Interviewer: The target is the Pseudomonas chemotaxis protein CheW: MNMATLGHESTAHQYLTFILAGEHYAVDTLSVREILEYTRFTPVPRMPPTVRGATNLRGAVVPVIDLLARFSGERTTLGKRTCIVILDVPDEDRPQPLGVLVDAVSAVREISPHEIQPAPAFGSHLRSEFITGVVRLDDRFVTLLALDQVLDLETLGTSTTSDVGRTVRP

The starting binder is a nanobody: EVQLVESGGGVVQPGGSLRLSCVASRIILNLDLMAWYRQTPGNQRDWLATILGPRKILYADSVKGRFTVSRDNAKNTVYLQMNSLRPEDTALYYCRDLVEGYWGQGTLVTVSS

Computed backbone of the complex, before any changes:
Amino acid sequence: MNMATLGHESTAHQYLTFILAGEHYAVDTLSVREILEYTRFTPVPRMPPTVRGATNLRGAVVPVIDLLARFSGERTTLGKRTCIVILDVPDEDRPQPLGVLVDAVSAVREISPHEIQPAPAFGSHLRSEFITGVVRLDDRFVTLLALDQVLDLETLGTSTTSDVGRTVRP
Amino acid sequence: EVQLVESGGGVVQPGGSLRLSCVASRIILNLDLMAWYRQTPGNQRDWLATILGPRKILYADSVKGRFTVSRDNAKNTVYLQMNSLRPEDTALYYCRDLVEGYWGQGTLVTVSS
């Protein structure tokens, strides 16, 4: 009896919650490599509006994606709480690191799969393929992101290939 | 608002160990979202480790296996245990509250060879 229950508790997924323009989002902590202060990115000219710049991560040029800009077209306002969350994004051969700019990280919460509800079918501003589900935490809704869709390498660069990290130079 | 204070820095020989502390006064920190950084003169701060929830701690490759982060919720404190120190570990070490973005003042570690 208790062994199965303990196994569920020890294997429950943990999510990093963060804020974009007052709305709450989450990603699985298994995808998180590091969290950098936002001053670590350098703006890069001639990139799509959603690519806010790049950072040097141990010799590699890692693009920094403005998630708010991707969702709404409105760029993130940089502030004291702004940070870059470095994520492992699935790729055909191997995960590629990408940075995402967020207004603030807020918590790490344990979320069981049965707490996750389907996204409501609303408006056109956030595509349903970007959402794996919604969960209610602390009397607010938190949107769980489908990183493979949100950070699709083919939609992030101007070169149209899945080599974004290799073609972006500061 | 939040006052983070690092301590435990000092001079140590190569191969030695130090334990740094980071404590907050006046408010209770979210010890599930704390990070350690270091900075050498003329350079940006380098990330070392992040507490990412109750069960996960991320480490930079440069310190993995040598540095260990821990916390004491009762004392509102995080620690950085540094073992097998090398001259390139000489730096000013900072903790950071990731939720509100506050920094400490830093504590100096010197590894002299």

Where do they meet?

Designer: Mainly on CheW's strands, including Leu16, Arg33 to Ile35, Glu37 and Val105 to Val108, along with helical Thr29 and loop residues Val32, Lys80 and Arg81. Numbering is sequential along each chain, with no antibody scheme. All structures and binding effects here are model predictions, not experimental findings.

Interviewer: Round one changes the binder's Arg55 to His, Val99 to Ala and Gly101 to Val. In CDR2, Arg55 contacts CheW's Gln14 and salt-bridges its Glu110. In CDR3, Val99 meets CheW's Ser106 and Arg81, while Gly101 grazes its Lys80. Keep, cut, or indifferent?

Designer: Keep; predicted binding improves, and this becomes the template. His55 makes no steady contact, and the binder's Leu52 loses CheW's Leu16. Ala99 retains both partners, while Val101 rests against CheW's Lys80 and Arg81. That added packing may outweigh the losses, but no mutation is isolated.

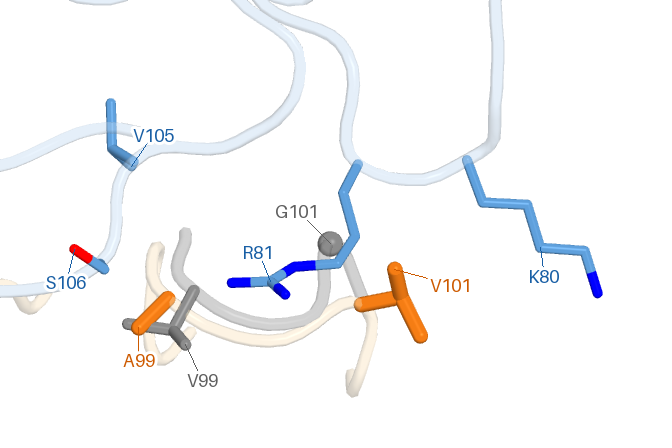
Val99 to Ala and Gly101 to Val, with old side chains gray, new ones orange, and CheW's Lys80, Arg81 and Ser106 blue. Only one of the repeated predictions is pictured each time, with dashes for its possible hydrogen bonds; the text counts only contacts that most of the models share.

Interviewer: Ala99 touches CheW's Ser106 and makes a backbone hydrogen bond to its Arg81. Could Ala99 to Val weaken the interaction?

Designer: Unlikely; it should strengthen it, so valine rejoins the template. Both contacts persist, and CheW's Glu37 gains a salt bridge from the binder's Arg45 and packing from its Arg96. Branched valine may steady CDR3.

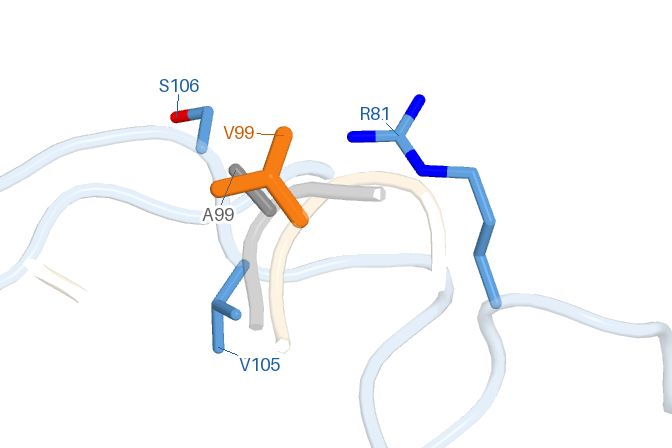
Ala99 to Val near CheW's Arg81, Val105 and Ser106.

Interviewer: In CDR2, Leu52 sits against CheW's Thr29, Val32 and Val108, and Gly53 brushes that Val108. Arg96 meets CheW's Glu37. With Leu52 to Ile, Gly53 to Arg and Arg96 to Phe, does the nanobody hold on as well?

Designer: No, it is predicted to hold far less well, with no reliable placement. Altered branching at 52 or added bulk at 53 could spoil the fit, though the three effects cannot be separated.

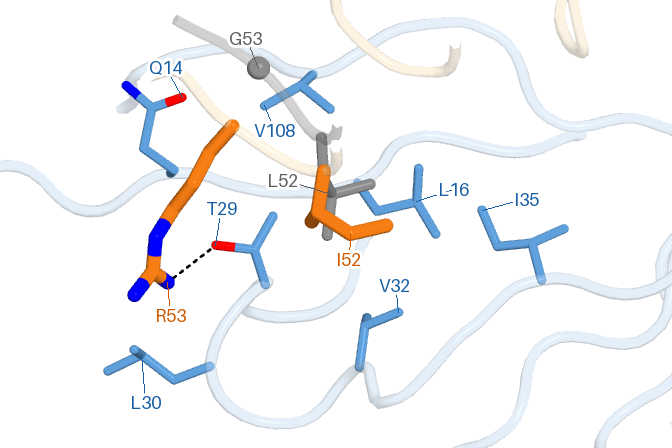
Leu52 to Ile and Gly53 to Arg near CheW's Thr29, Val32 and Val108.

Interviewer: Leu33 in CDR1 nestles against CheW's Leu16, Ala107 and Val108. Does Leu33 to Met leave binding intact?

Designer: No, it impairs modelled binding. Methionine trades CheW's Leu16 for its Val105, and the binder's Arg96 loses its contact. Both side chains are hydrophobic, so leucine's branched shape probably fits better.

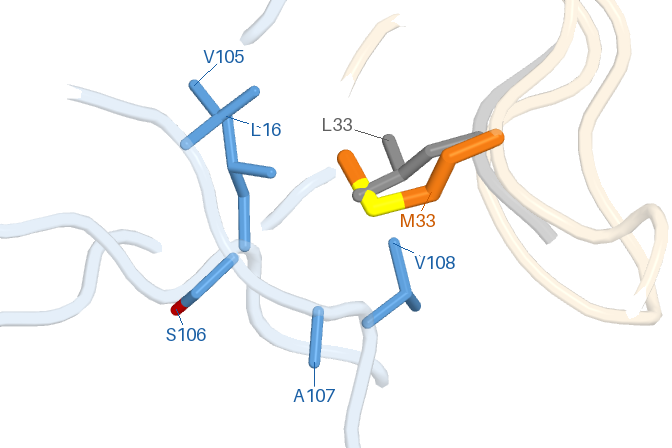
Leu33 to Met near CheW's Leu16, Val105, Ala107 and Val108.

Interviewer: Give me a call on Leu52 to Phe, Lys56 to Ile and Tyr102 to Val. Leu52 covers the patch around CheW's Val32, Lys56 in CDR2 hydrogen-bonds to the backbone of CheW's Thr29, and Tyr102 in CDR3 has no stable partner.

Designer: Cut; predicted binding worsens sharply, and no trustworthy arrangement emerges. Phenylalanine may crowd the patch, and isoleucine's side chain cannot make lysine's hydrogen bond, but the blame remains uncertain.

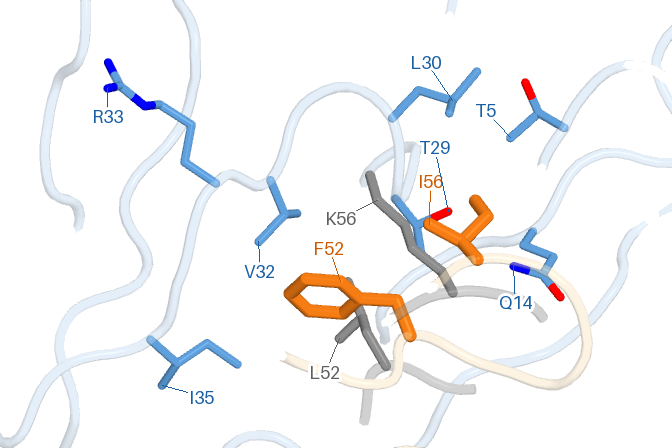
Leu52 to Phe and Lys56 to Ile near CheW's Thr29 and Val32.

Interviewer: Could Leu52 to Thr alone, on that same patch, weaken the interaction?

Designer: Yes, it is expected to weaken it greatly. Threonine only skims CheW's Gln14, Thr29 and Val108, and the binder's Arg96 and Val101 each lose packing. A shorter, polar side chain probably cannot cover this largely hydrophobic surface.

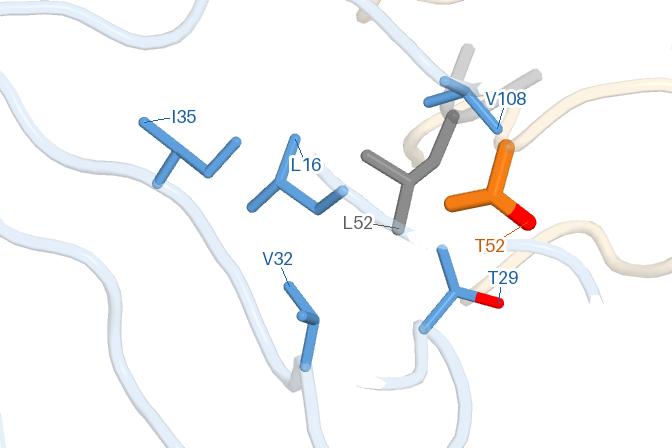
Leu52 to Thr near CheW's Thr29, Val32 and Val108.

Interviewer: Val99 leans on CheW's Ser106 and hydrogen-bonds through its backbone to CheW's Arg81. Does the Val99 to Asp variant hold on as well?

Designer: No, its computed hold is far weaker, although aspartate keeps both contacts and adds a salt bridge to that arginine. The binder's Leu33 shifts from CheW's Val108 to its Ser106, and the binder's Arg96 disengages. Those shifts, and stripping water from a charge, may cost more than the bridge repays.

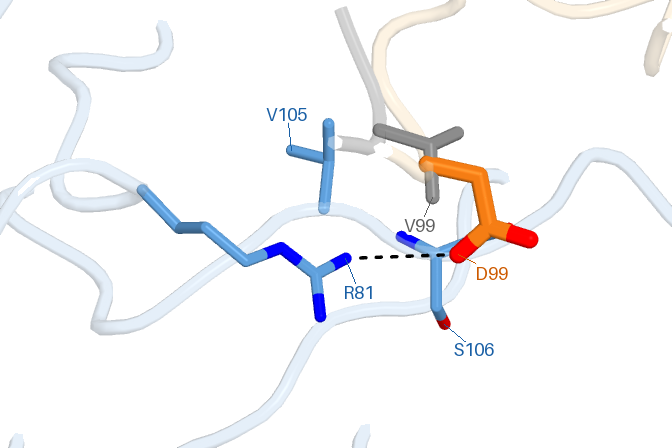
Val99 to Asp near CheW's Arg81, Val105 and Ser106.

Interviewer: Gly53 grazes CheW's Val108, Lys56 holds CheW's Thr29, and Glu100 in CDR3 brushes CheW's Lys80 and Arg81. Do Gly53 to Trp, Lys56 to Tyr and Glu100 to Trp leave binding intact?

Designer: No, they severely impair predicted binding and leave the placement unresolved. The site may lack room for three large aromatics together.

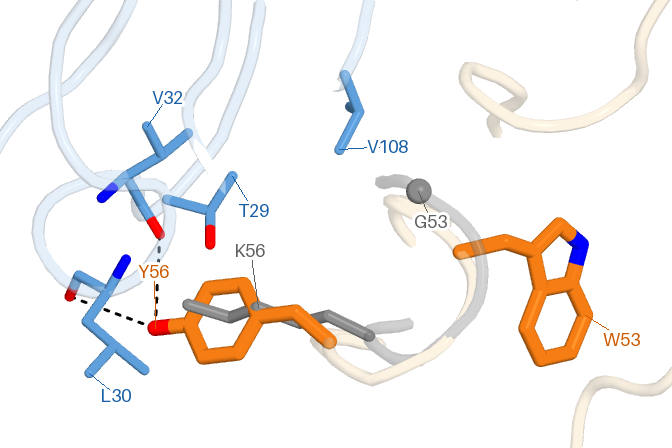
Lys56 to Tyr and Gly53 to Trp near CheW's Thr29 and Val108.

Interviewer: Keep, cut, or indifferent on Leu33 to Phe, Pro54 to Glu and Val101 to Leu? Leu33 covers the area around CheW's Leu16, Pro54 in CDR2 meets CheW's Gln14, and Val101 lies against CheW's Lys80 and Arg81.

Designer: Cut; modelled binding is much worse, with no dependable contacts to inspect. An oversized ring at 33 or the loss of proline's rigidity could contribute.

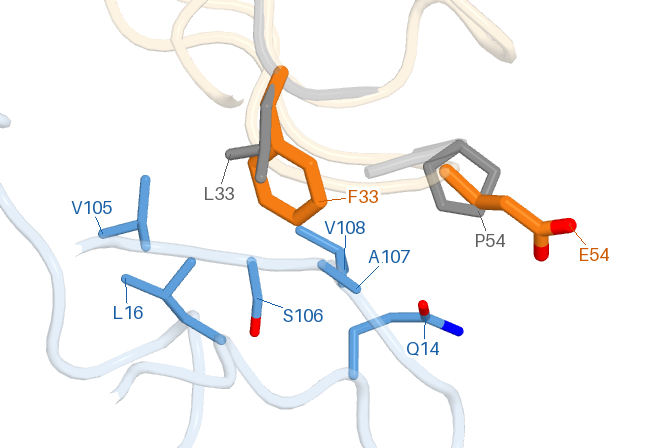
Leu33 to Phe and Pro54 to Glu, overlaid on the template's pose, near CheW's Gln14, Leu16 and Val108.

Interviewer: Asp32 in CDR1 hardly reaches CheW's Val108. Could Asp32 to Glu weaken the interaction?

Designer: Yes, the prediction is weaker binding. Glutamate keeps the charge and the same faint touch, so the contacts don't explain it.

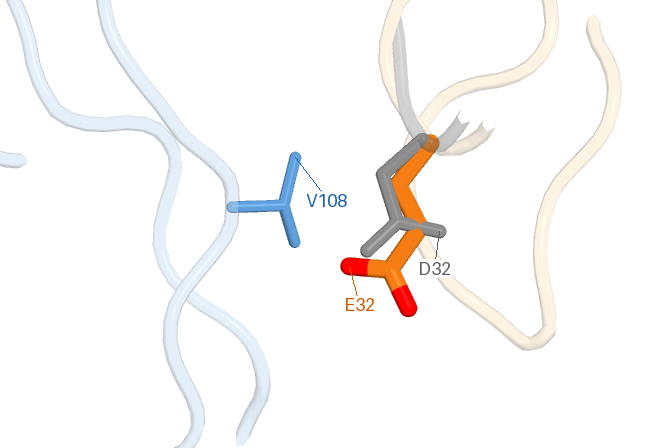
Asp32 to Glu beside CheW's Val108.

Interviewer: With Leu33 to Gln, where leucine meets CheW's Leu16, Ala107 and Val108, does the nanobody hold on as before?

Designer: No, it is expected to hold far less well, and its position becomes uncertain. These nonpolar side chains offer an amide no hydrogen bonds, which probably makes burying it costly.

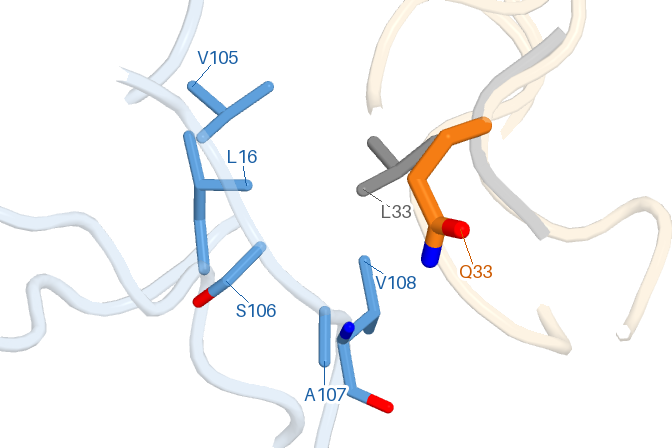
Leu33 to Gln, overlaid on the template's pose, near CheW's Leu16, Ala107 and Val108.

Interviewer: Asn30 in CDR1 has no steady contact, while Val99 and Val101 together cover CheW's Ser106, Lys80 and Arg81. Do Asn30 to Gly, Val99 to Ala and Val101 to Gly leave binding intact?

Designer: No, computed binding falls. Ala99 keeps its contacts, but Gly101 has no lasting partner and the binder's Arg96 loses its packing. This fits round two's preference for Val99 and hints that Val101 helps, without isolating it.

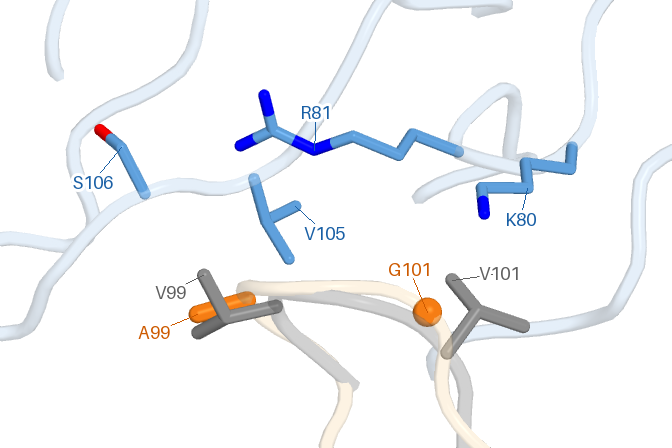
Val99 to Ala and Val101 to Gly near CheW's Lys80, Arg81 and Ser106.

Interviewer: Leu58 in CDR2 lightly touches CheW's Val32, Arg33 and Glu34. Your call on Leu58 to Tyr?

Designer: Cut; predicted binding drops steeply. Tyrosine grazes only the first two, and the binder's Val101 loses CheW's Lys80. The ring may nudge the nanobody, but such small contact changes hardly explain the size of the drop.

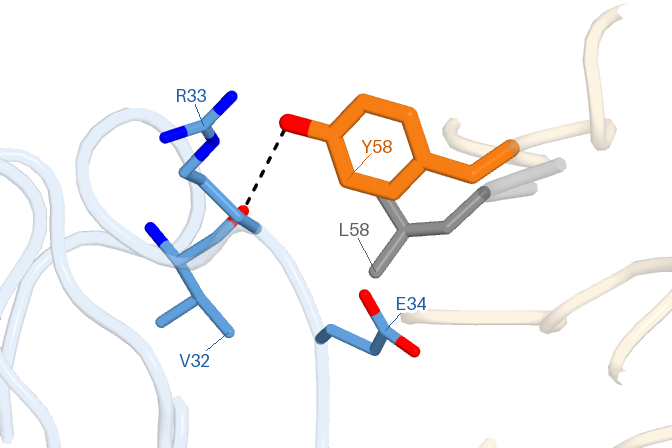
Leu58 to Tyr near CheW's Val32, Arg33 and Glu34.

Interviewer: Leu33 occupies its hydrophobic patch, Pro54 meets CheW's Gln14, and Leu98 in CDR3 skims CheW's Ile35 and Val105. Could Leu33 to Phe, Pro54 to Ala and Leu98 to Gly weaken the interaction?

Designer: Yes, greatly, according to the model, which finds no convincing complex. Phe33 and the loss of proline again come together, so either could be responsible, and glycine may also loosen CDR3.

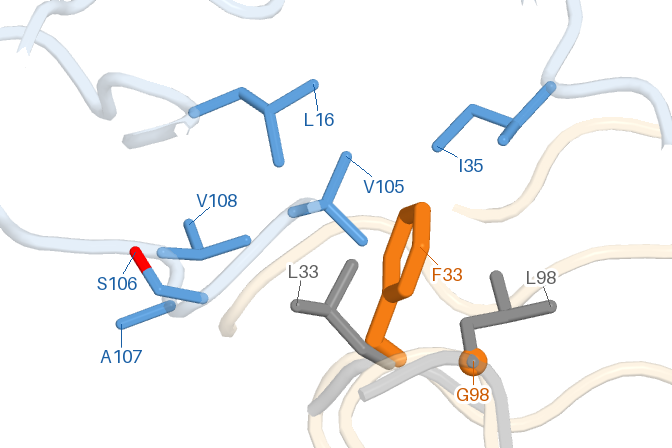
Leu33 to Phe and Leu98 to Gly, overlaid on the template's pose, near CheW's Leu16, Ile35 and Val105.

Interviewer: Arg96 contacts CheW's Glu37, Leu98 brushes CheW's Ile35 and Val105, and Val101 meets CheW's Lys80 and Arg81. With Arg96 to His, Leu98 to Val and Val101 to Gln, does it hold on as well?

Designer: Yes, about as well in the prediction, so the template stays. His96 has no steady partner, Val98 settles against CheW's Ile35, and Gln101 keeps both neighbours. Gains and losses may cancel.

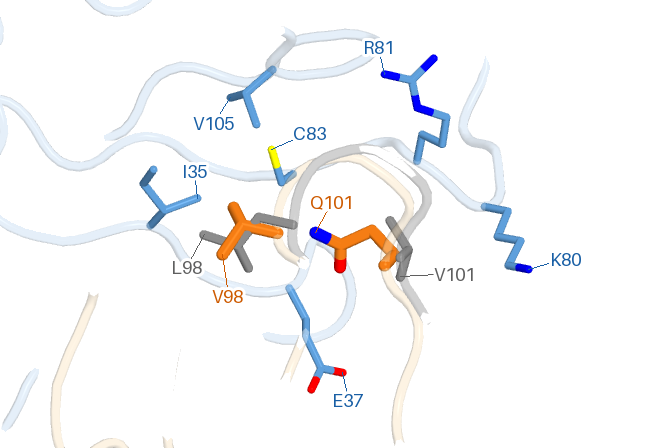
Val101 to Gln and Leu98 to Val near CheW's Ile35, Lys80 and Arg81.

Interviewer: Asp32 and Gly53 both graze CheW's Val108, and the binder's Tyr102 has no stable contact. Do Asp32 to Ile, Gly53 to Phe and Tyr102 to Phe leave binding intact?

Designer: No, modelled binding suffers badly, with no credible placement. Every bulky replacement of Gly53 accompanies a large drop, suggesting limited room, though always alongside other mutations.

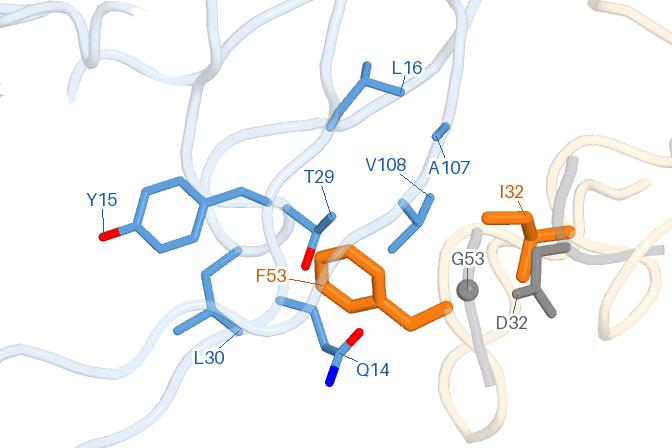
Gly53 to Phe and Asp32 to Ile, overlaid on the template's pose, near CheW's Gln14, Leu16 and Val108.

Interviewer: Which design comes out best?

Designer: The round two template, carrying Arg55 to His and Gly101 to Val. It is predicted to bind better than the start, with a confidently modelled interface in which His55 does contact CheW's Gln14. Its sequence is: EVQLVESGGGVVQPGGSLRLSCVASRIILNLDLMAWYRQTPGNQRDWLATILGPHKILYADSVKGRFTVSRDNAKNTVYLQMNSLRPEDTALYYCRDLVEVYWGQGTLVTVSS

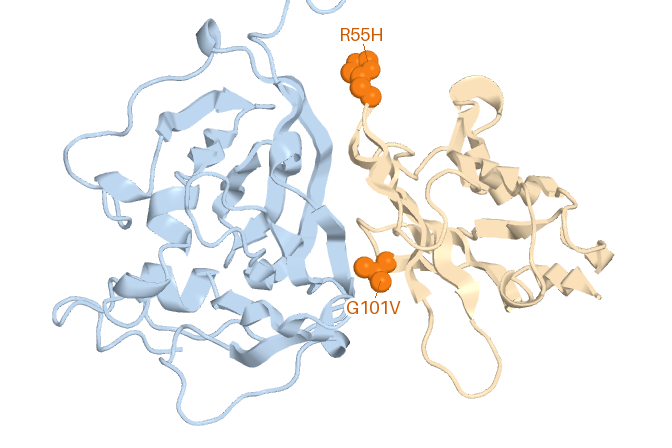
The whole complex, with CheW pale blue, the nanobody pale orange, and its His55 and Val101 side chains as orange spheres.

Interviewer: What does CheW want from a binder?

Designer: The predictions favor leucines at binder positions 33 and 52, covering CheW's Leu16, Val32, Ala107 and Val108. They favor valine at 99, and appear to favor a side chain at 101, such as valine or possibly glutamine, that reaches CheW's Lys80 and Arg81. Supporting contacts, not tested singly, come from the binder's Pro54 and Lys56, its Trp47 on CheW's Glu34, and its Arg45, Arg96 and Trp103 around CheW's Glu37.

In the binder, the predictions argue against polar or reshaped replacements for those two leucines, aspartate at 99 despite its salt bridge, glutamate at 32, tyrosine at 58 and, less certainly, bulk in place of Gly53.